# Antibody substitutions against a glutaredoxin domain-containing protein

The target is a glutaredoxin domain-containing protein from unclassified Candidatus Peregrinibacteria.

Target sequence: MHTCLTMPTFDLYCFPHCVDCEMLKEELRRRKIPFSNHDVSSSAAELTSMKVLTEGIVHFPVLVVDKDTEHIRVAAGLEDAKWLL

Starting antibody Fv, numbered sequentially along each chain: VH: EVQLVESGGGLVQPGGSLRLSCAASGFTIGDYRMSWVRQAPGKGLEWVANIGALAGKTYYLDSLKGRFTISRDNAKNSLYLQMNSLRAEDTAVYYCARKGRNPKSGLDPWGQGTLVTVSS VL: DIQMTQSPSSLSASVGDRVTITCRASQGIGRFLAWYQQKPGKAPKLLLYAVDKLGSGVPSRFSGSGSGTDFTLTISSLQPEDFATYYCQQNLEATYTFGQGTKVEIK

In silico complex, binder last:
């Protein structure tokens, strides 16, 4: 098995006006970590996808590292998410 | 009371196939991540496969991909492990286990295990 | 893969001893660490999850510490029923890994 040389990917699941979500986005930007933002309030599909990844836990922000890989990591809540950075 | 009971183990020839079952009671199996974990005689624990809650994404130990398939049947409240192209090194006690709902939760409970012996 | 390395592989101890077992992850896993106890011929039993949270029915003499890569299981006063093999496990990734195990034997 070859180690992938690409950068990790970050997918953030949040909703508008979530204070902890904005704090995590600021930290990601401060560290210059690119991420994809998923607004679960505007998409039932995004909310469903998030719940599959968290296996039913709803605690924002949700940060997913290396989505769709064998090394996927999922954290729910600001403190756990910061550990993934 | 929450219980897991494995079955389907036995003696099988190299290259053969076997399907393990894990019957869950006291909880709805589709609401939890479920694991298979094996232990060769005299050896440590080795994780085999996970199936996620809800949509049921599956993950496998790299060396077992393509040979083993984890699945579940929510109507029967049961977890399965289909094992194909079995090899001597697959000889082990196979446990099913439930992951708690907290992302950091461990595996609780475990079944008592079912023995798979791959031998000529 | 996140590799989990336990130390020591085995130890001998007397009833009443304070026992410390360590577990090191090959990369940071935050607090996504569980400990299991296994007695011969039995299924493993969850001792601790999230580093320091006791599993159901687990006595308070078991405690855990650490974060990131270095973790410790402590038994404050070893009892006769604690002679067993102990495993750490990371559950940060969707693919789990266990440590090799630490056998705690009577001295």
């Amino acid at each position: 098995m070859h180690t992938c040389l690409t950068m990790p990917t970050f997918d953030l699941y949040c909703f508008p006006h979530c204070v902890d979500c904005e704090m995590l986005k600021e930290e990601l930007r401060r560290r210059k970590i690119p991420f994809s933002n998923h607004d679960v309030s505007s998409s039932a599909a995004e909310l469903t996808s998030m719940k599959v990844l968290t296996e039913g836990i709803v605690h924002f922000p949700v940060l997913v590292v290396d989505k769709d890989t064998e090394h996927i990591r999922v954290a729910a809540g600001l403190e756990d998410a910061k550990w993934l950075l | 009371e929450v219980q897991l009971v494995e079955s389907g183990g036995g003696l099988v020839q190299p290259g053969g196939s076997l399907r393990l079952s894990c019957a869950a009671s006291g909880f709805t199996i589709g609401d939890y991540r479920m694991s298979w974990v094996r232990q060769a005689p005299g050896k440590g624990l080795e994780w085999v496969a996970n199936i996620g809650a809800l949509a049921g994404k599956t993950y496998y130990l790299d060396s077992l991909k393509g040979r083993f398939t984890i699945s579940r049947d929510n109507a029967k409240n049961s977890l399965y492990l289909q094992m194909n192209s079995l090899r001597a090194e697959d000889t082990a006690v196979y446990y099913c286990a439930r992951k708690g709902r907290n992302p950091k939760s461990g595996l609780d409970p475990w079944g008592q295990g079912t023995l798979v012996t791959v031998s000529s | 893969d996140i590799q989990m390395t336990q130390s020591p592989s085995s130890l001998s101890a007397s009833v009443g001893d304070r026992v410390t077992i360590t577990c090191r992850a090959s990369q940071g896993i935050g607090r996504f660490l569980a400990w299991y106890q296994q007695k011969p011929g039995k299924a493993p039993k969850l001792l601790l999850y999230a580093v320091d949270k006791l599993g159901s029915g687990v006595p308070s003499r078991f405690s855990g510490s650490g974060s990131g890569t270095d973790f410790t299981l402590t038994i404050s006063s070893l009892q006769p029923e604690d002679f067993a093999t102990y495993y750490c496990q990371q559950n940060l990734e969707a693919t789990y890994t266990f440590g090799q195990g630490t056998k705690v034997e009577i001295k």

Nothing here comes from a binding experiment; every structure and outcome is a prediction.

## The light-chain loops

What does L:G30R + L:F32P do to the starting design, the first incumbent? The prefixes H: and L: mark the antibody's heavy and light chains; target residues have none. In CDR-L1, L:G30 grazes W83, and L:F32 lightly touches V74 and D80.

The modelled interaction gets weaker, and the antibody no longer settles into a reliable position. A bulky arginine or a backbone-constraining proline could disturb this loop, but the pair does not reveal which.

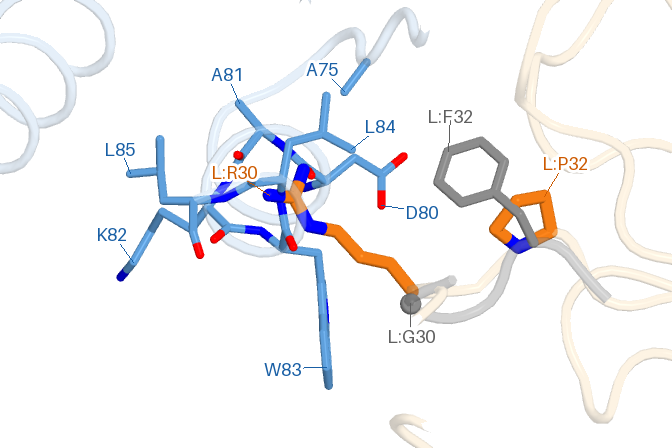
L:G30R + L:F32P laid onto the earlier pose near D80 and W83, with old side chains gray, new ones orange and target residues blue. Each close-up shows one of several predicted models, with close polar atoms joined by dashes; the discussion ignores those that don't recur across predictions.

How does L:F32Y + L:A94R fare? L:F32 has only its light contacts, while L:A94, in CDR-L3, forms a backbone-to-backbone hydrogen bond with I72.

The modelled interaction becomes much stronger, and this candidate is the new incumbent. L:R94 hydrogen-bonds to the L53 backbone and forms a salt bridge with E55, while L:Y32 adds only a faint touch on A75. H:K65 stops packing against E70, and L:L92 against L84. A long cationic side chain reaching an acidic patch is a plausible explanation, though neither substitution is tested alone.

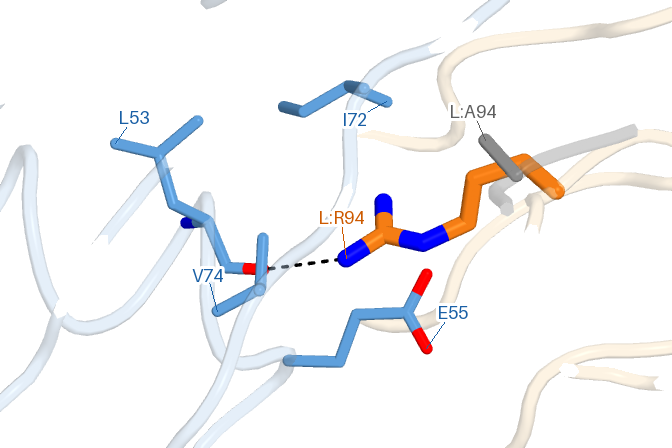
L:A94R with target residues L53, E55, I72 and V74.

## CDR-H2 and the loop around E70

What follows from H:A55M + H:Y59N? Both sit in CDR-H2, where H:A55 rests against V52 and H:Y59 against E70 and I72.

This candidate's modelled interaction is much weaker. Methionine still meets V52, but asparagine only skims E70, and H:L54 loses its packing on E55. Removing the broad aromatic ring may contribute, as may crowding by methionine.

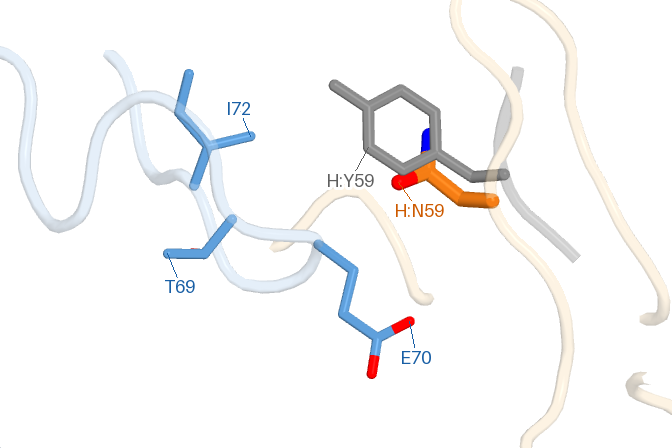
H:Y59N beside T69, E70 and I72.

What about H:Y59N + H:R101G? The same tyrosine is replaced, along with a CDR-H3 arginine that just reaches I57.

The modelled interaction weakens. H:N59 again keeps only a trace of contact with E70, H:G101 remains marginally near I57, and the salt bridge from L:R94 to E55 disappears. Lost tyrosine packing is a shared suspect with the previous candidate.

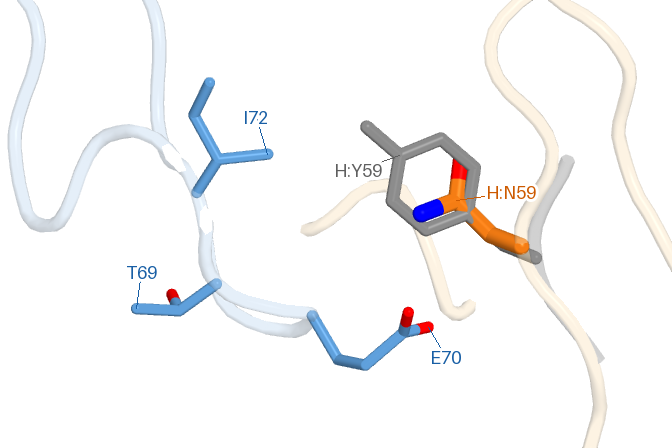
H:Y59N near the target loop residues T69, E70 and I72.

How do two acids, H:Y59E + H:R101D, perform in place of the ring on E70 and I72 and the arginine near I57?

Here the modelled interaction is weaker than the incumbent's. H:E59 holds no lasting contact, and H:D101 only brushes I57. H:A53 gains a backbone hydrogen bond to E55 and L:S67 packs against W83, but L:R94 loses its salt bridge. A carboxylate beside E70 may be repelled.

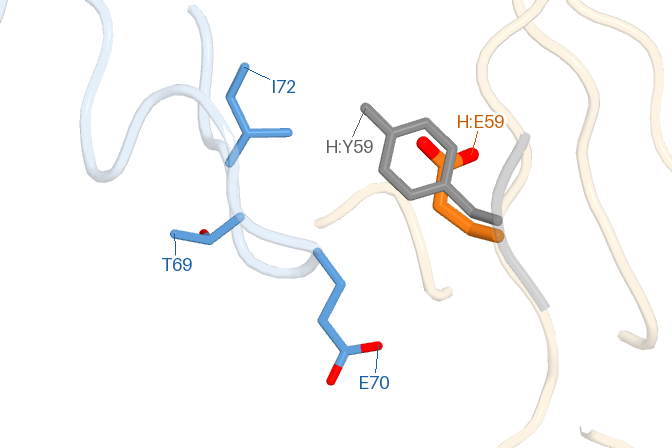
H:Y59E with T69, E70 and I72.

What is the effect of L:T95N alone? This CDR-L3 threonine makes only glancing contact with E70.

The modelled interaction gets weaker. Asparagine touches E70 just as lightly, so the contacts do not explain the difference.

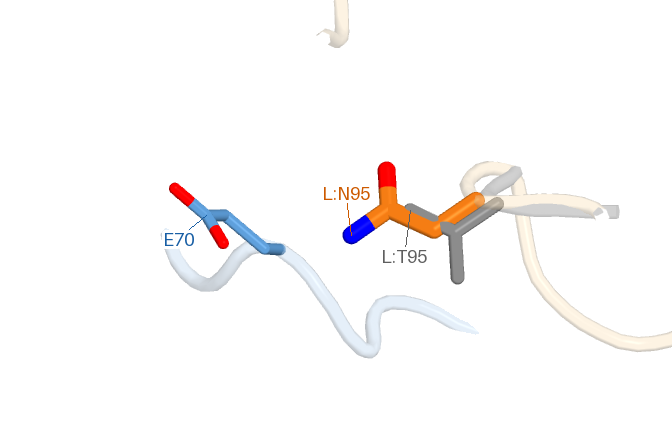
L:T95N next to E70.

What happens with H:Y59R + L:Y32L? One tyrosine lies against E70 and I72, and the other skims V74, A75 and D80.

The result is a much weaker modelled interaction, with no dependable placement of the antibody. Two flat aromatic surfaces vanish together, and their effects cannot be separated here.

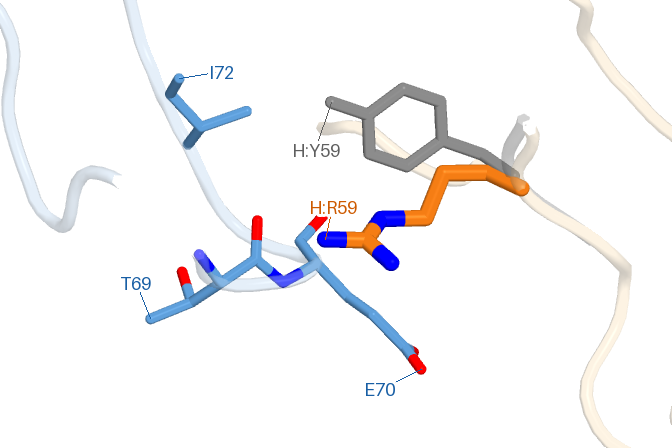
H:Y59R laid onto the earlier pose beside T69, E70 and I72.

## Around E55 and the flanking contacts

Where does H:G52L + L:Y32F lead? H:G52, in CDR-H2, hardly reaches E55, and the second substitution restores the original phenylalanine in place of the tyrosine near V74, A75 and D80.

The modelled interaction gets stronger, making this candidate the incumbent. H:L52 packs against E55, H:A53 gains a backbone hydrogen bond to it, and L:F32 lightly touches V74 and D80. Packing of H:A55 on V52 and H:Y59 on I72 is lost, as is the L:R94 salt bridge. Leucine may fill space beside the glutamate's nonpolar stem, though the gain belongs to the pair.

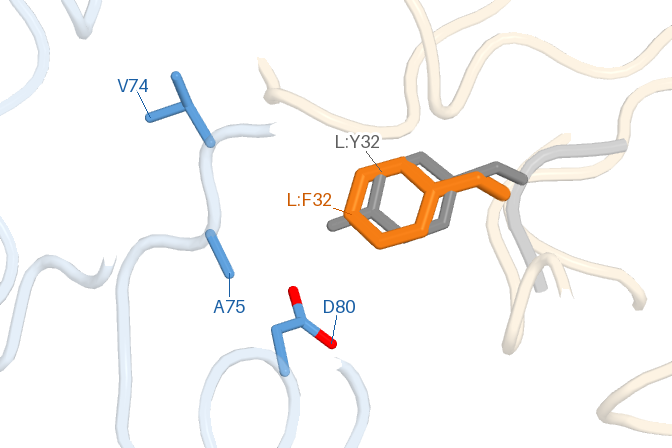
L:Y32F with V74, A75 and D80.

How does H:Y59S + H:R101E compare? In this incumbent, H:Y59 only brushes E70 and I72, and H:R101 only brushes I57.

A weaker modelled interaction results. Serine makes no consistent contact, glutamate stays at the fringe of I57, and L:R94 loses its hydrogen bond to L53. Either substitution might shift the fit enough to disturb that bond.

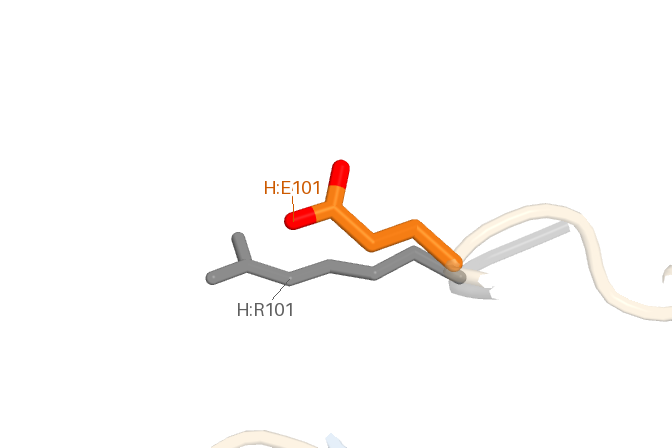
H:R101E, with no target residue close enough to be drawn.

What comes of H:A53P + L:I29Y? H:A53 packs against E55 and hydrogen-bonds to it through the backbone, whereas L:I29, in CDR-L1, has no regular target contact.

The modelled interaction weakens. Proline still meets E55, but the hydrogen bond goes, along with the packing of H:R33 and H:L54 on that residue. Proline has no backbone NH to donate, which could account for the lost bond. L:Y29 stays clear of the target, although an indirect effect remains possible.

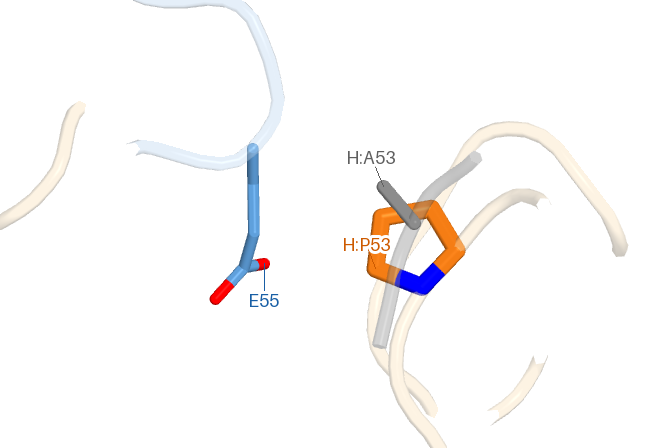
H:A53P beside E55.

What does H:L54D + L:E93I change? H:L54, in CDR-H2, rests on E55. L:E93, in CDR-L3, packs against H71 and R73, with a hydrogen bond to the first and a salt bridge to the second.

The modelled interaction gets much weaker. Aspartate loses steady contact, and isoleucine retains only packing on R73. L:Q27 also loses its hydrogen bond to R73, though L:F32 now packs against D80. Placing an acid near E55 and removing one from beside R73 could both be costly.

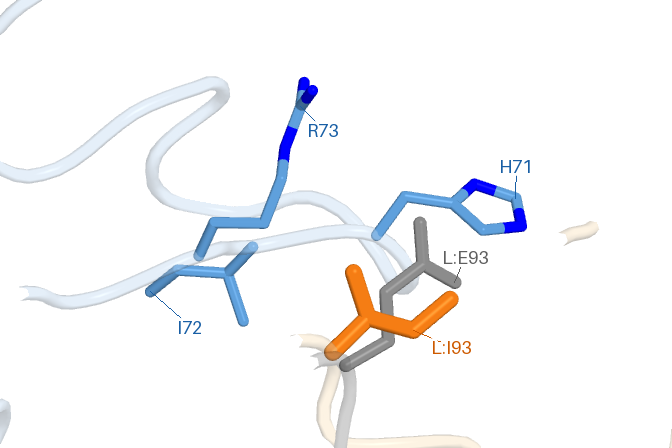
L:E93I with H71, I72 and R73.

How does H:K104Y turn out? This CDR-H3 lysine lies against D80 and forms a salt bridge with it.

The modelled interaction is weaker. Tyrosine keeps the packing but cannot supply the ion pair, suggesting that positive charge is what suits this spot.

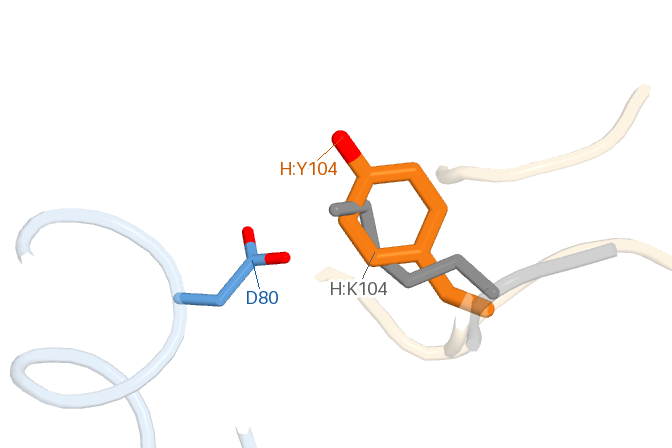
H:K104Y beside D80.

What does H:Y59R do by itself? The tyrosine it replaces is in light contact with E70 and I72.

The modelled interaction becomes much weaker. Arginine skims T69, E70 and I72 and forms no salt bridge. This isolates a cost at H:59 that the sparse contacts do not fully explain. A preference for the rigid aromatic ring would fit every replacement tried there.

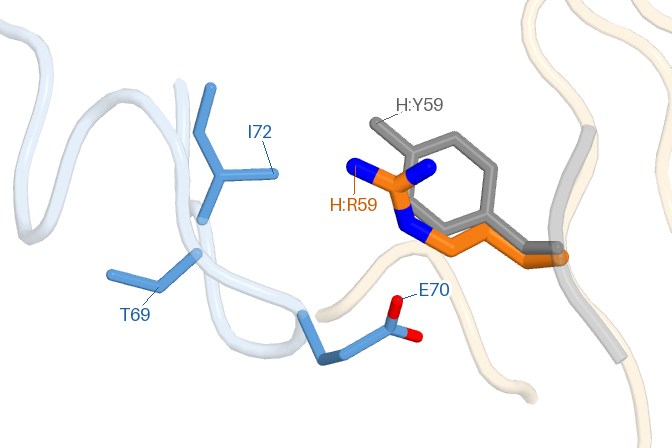
H:Y59R near T69, E70 and I72.

And H:L52N, which exchanges the leucine lying against E55 for a polar residue of similar size?

This gives a weaker modelled interaction. Asparagine still packs on E55, while H:Y59 regains its packing on I72 and L:R94 its salt bridge, so the contacts alone would mislead. A nonpolar side chain probably suits this space better, perhaps because burying an amide is costly.

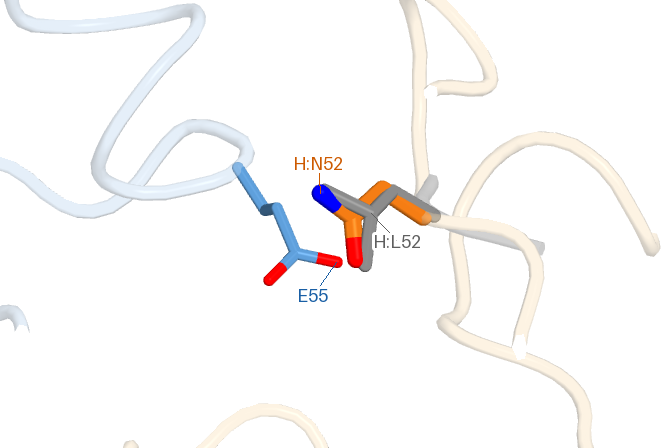
H:L52N next to E55.

What results from H:L54A + H:R101T? The leucine packs against E55, and the arginine sits at the edge of I57.

The modelled interaction is about the same, and the incumbent stays. Alanine makes no lasting contact, and threonine just reaches I57. Unless the two effects cancel, neither original side chain seems essential.

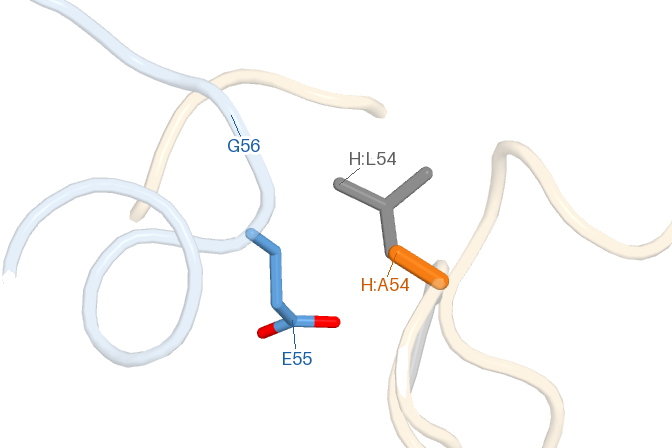
H:L54A with E55 and G56.

## CDR-H3 and CDR-L3

What is the outcome of H:P103L? The CDR-H3 proline packs only against I57.

The modelled interaction gets stronger, and the candidate takes over as incumbent. Leucine keeps I57 and also reaches T54 in a helix and V74, A75 and A76 in a strand, while L:F32 gains packing on A75. The longer, branched side chain appears to fill a largely hydrophobic site that proline only borders.

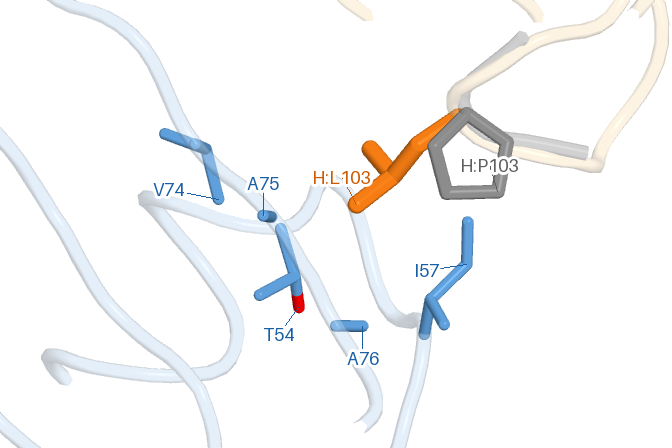
H:P103L among T54, I57, V74, A75 and A76.

How does L:T95H fare, replacing the threonine that grazes E70?

The modelled interaction is essentially unchanged, so the incumbent is kept. Histidine both packs against E70 and hydrogen-bonds to it. The new bond may merely replace one with water, leaving little net benefit.

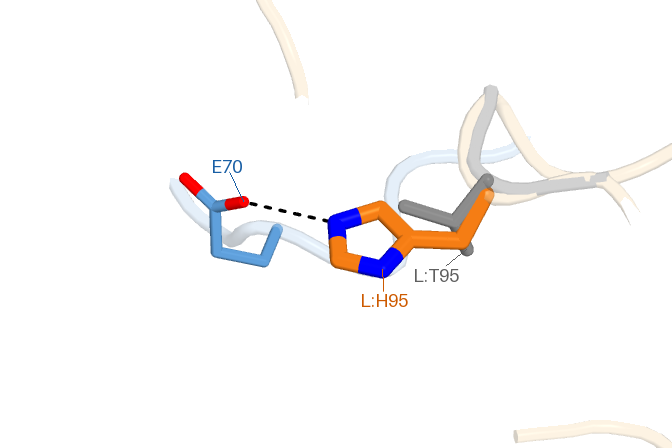
L:T95H beside E70.

## What this target wants from a binder

The best design carries H:G52L + H:P103L + L:A94R. Its modelled interaction is much stronger than the starting design's, and its interface is confidently predicted.

Final sequence: VH: EVQLVESGGGLVQPGGSLRLSCAASGFTIGDYRMSWVRQAPGKGLEWVANILALAGKTYYLDSLKGRFTISRDNAKNSLYLQMNSLRAEDTAVYYCARKGRNLKSGLDPWGQGTLVTVSS VL: DIQMTQSPSSLSASVGDRVTITCRASQGIGRFLAWYQQKPGKAPKLLLYAVDKLGSGVPSRFSGSGSGTDFTLTISSLQPEDFATYYCQQNLERTYTFGQGTKVEIK

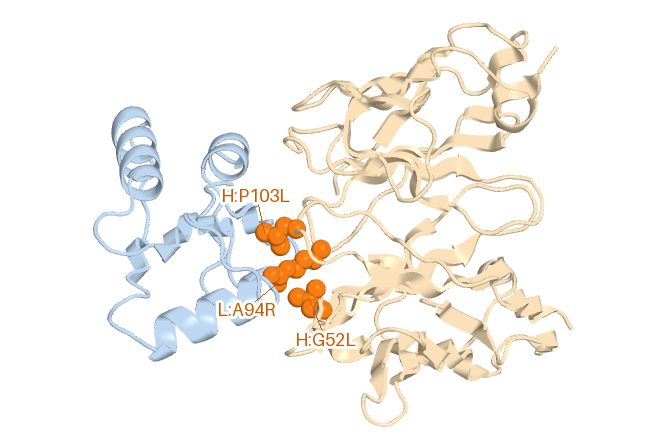
The whole final complex, with the target pale blue, the binder pale orange and side chains that differ from the start as orange spheres.

The predictions favor hydrophobic filling at H:103, where leucine spans T54, I57 and V74 to A76. Around E55, they favor leucine over asparagine at H:52, with H:A53 supplying a backbone hydrogen bond and H:R33, never varied, a salt bridge. Tyrosine at H:59 against E70 and I72, and lysine at H:104 opposite D80, are each supported by a single substitution.

In the light chain, support comes mostly from paired substitutions. It points to an aromatic ring at L:32 near A75 and D80, glutamate at L:93 against H71 and R73, and arginine at L:94, which finally hydrogen-bonds to the L53 backbone and packs on I72 without its earlier salt bridge.

The predictions disfavor arginine at H:59, asparagine at L:95 and loss of the charge at H:104. Less certainly, they argue against proline at H:53 or L:32 and acids beside E55 or E70. H:54 and H:101 appear to tolerate smaller neutral residues, and an added contact does not by itself mean stronger predicted binding.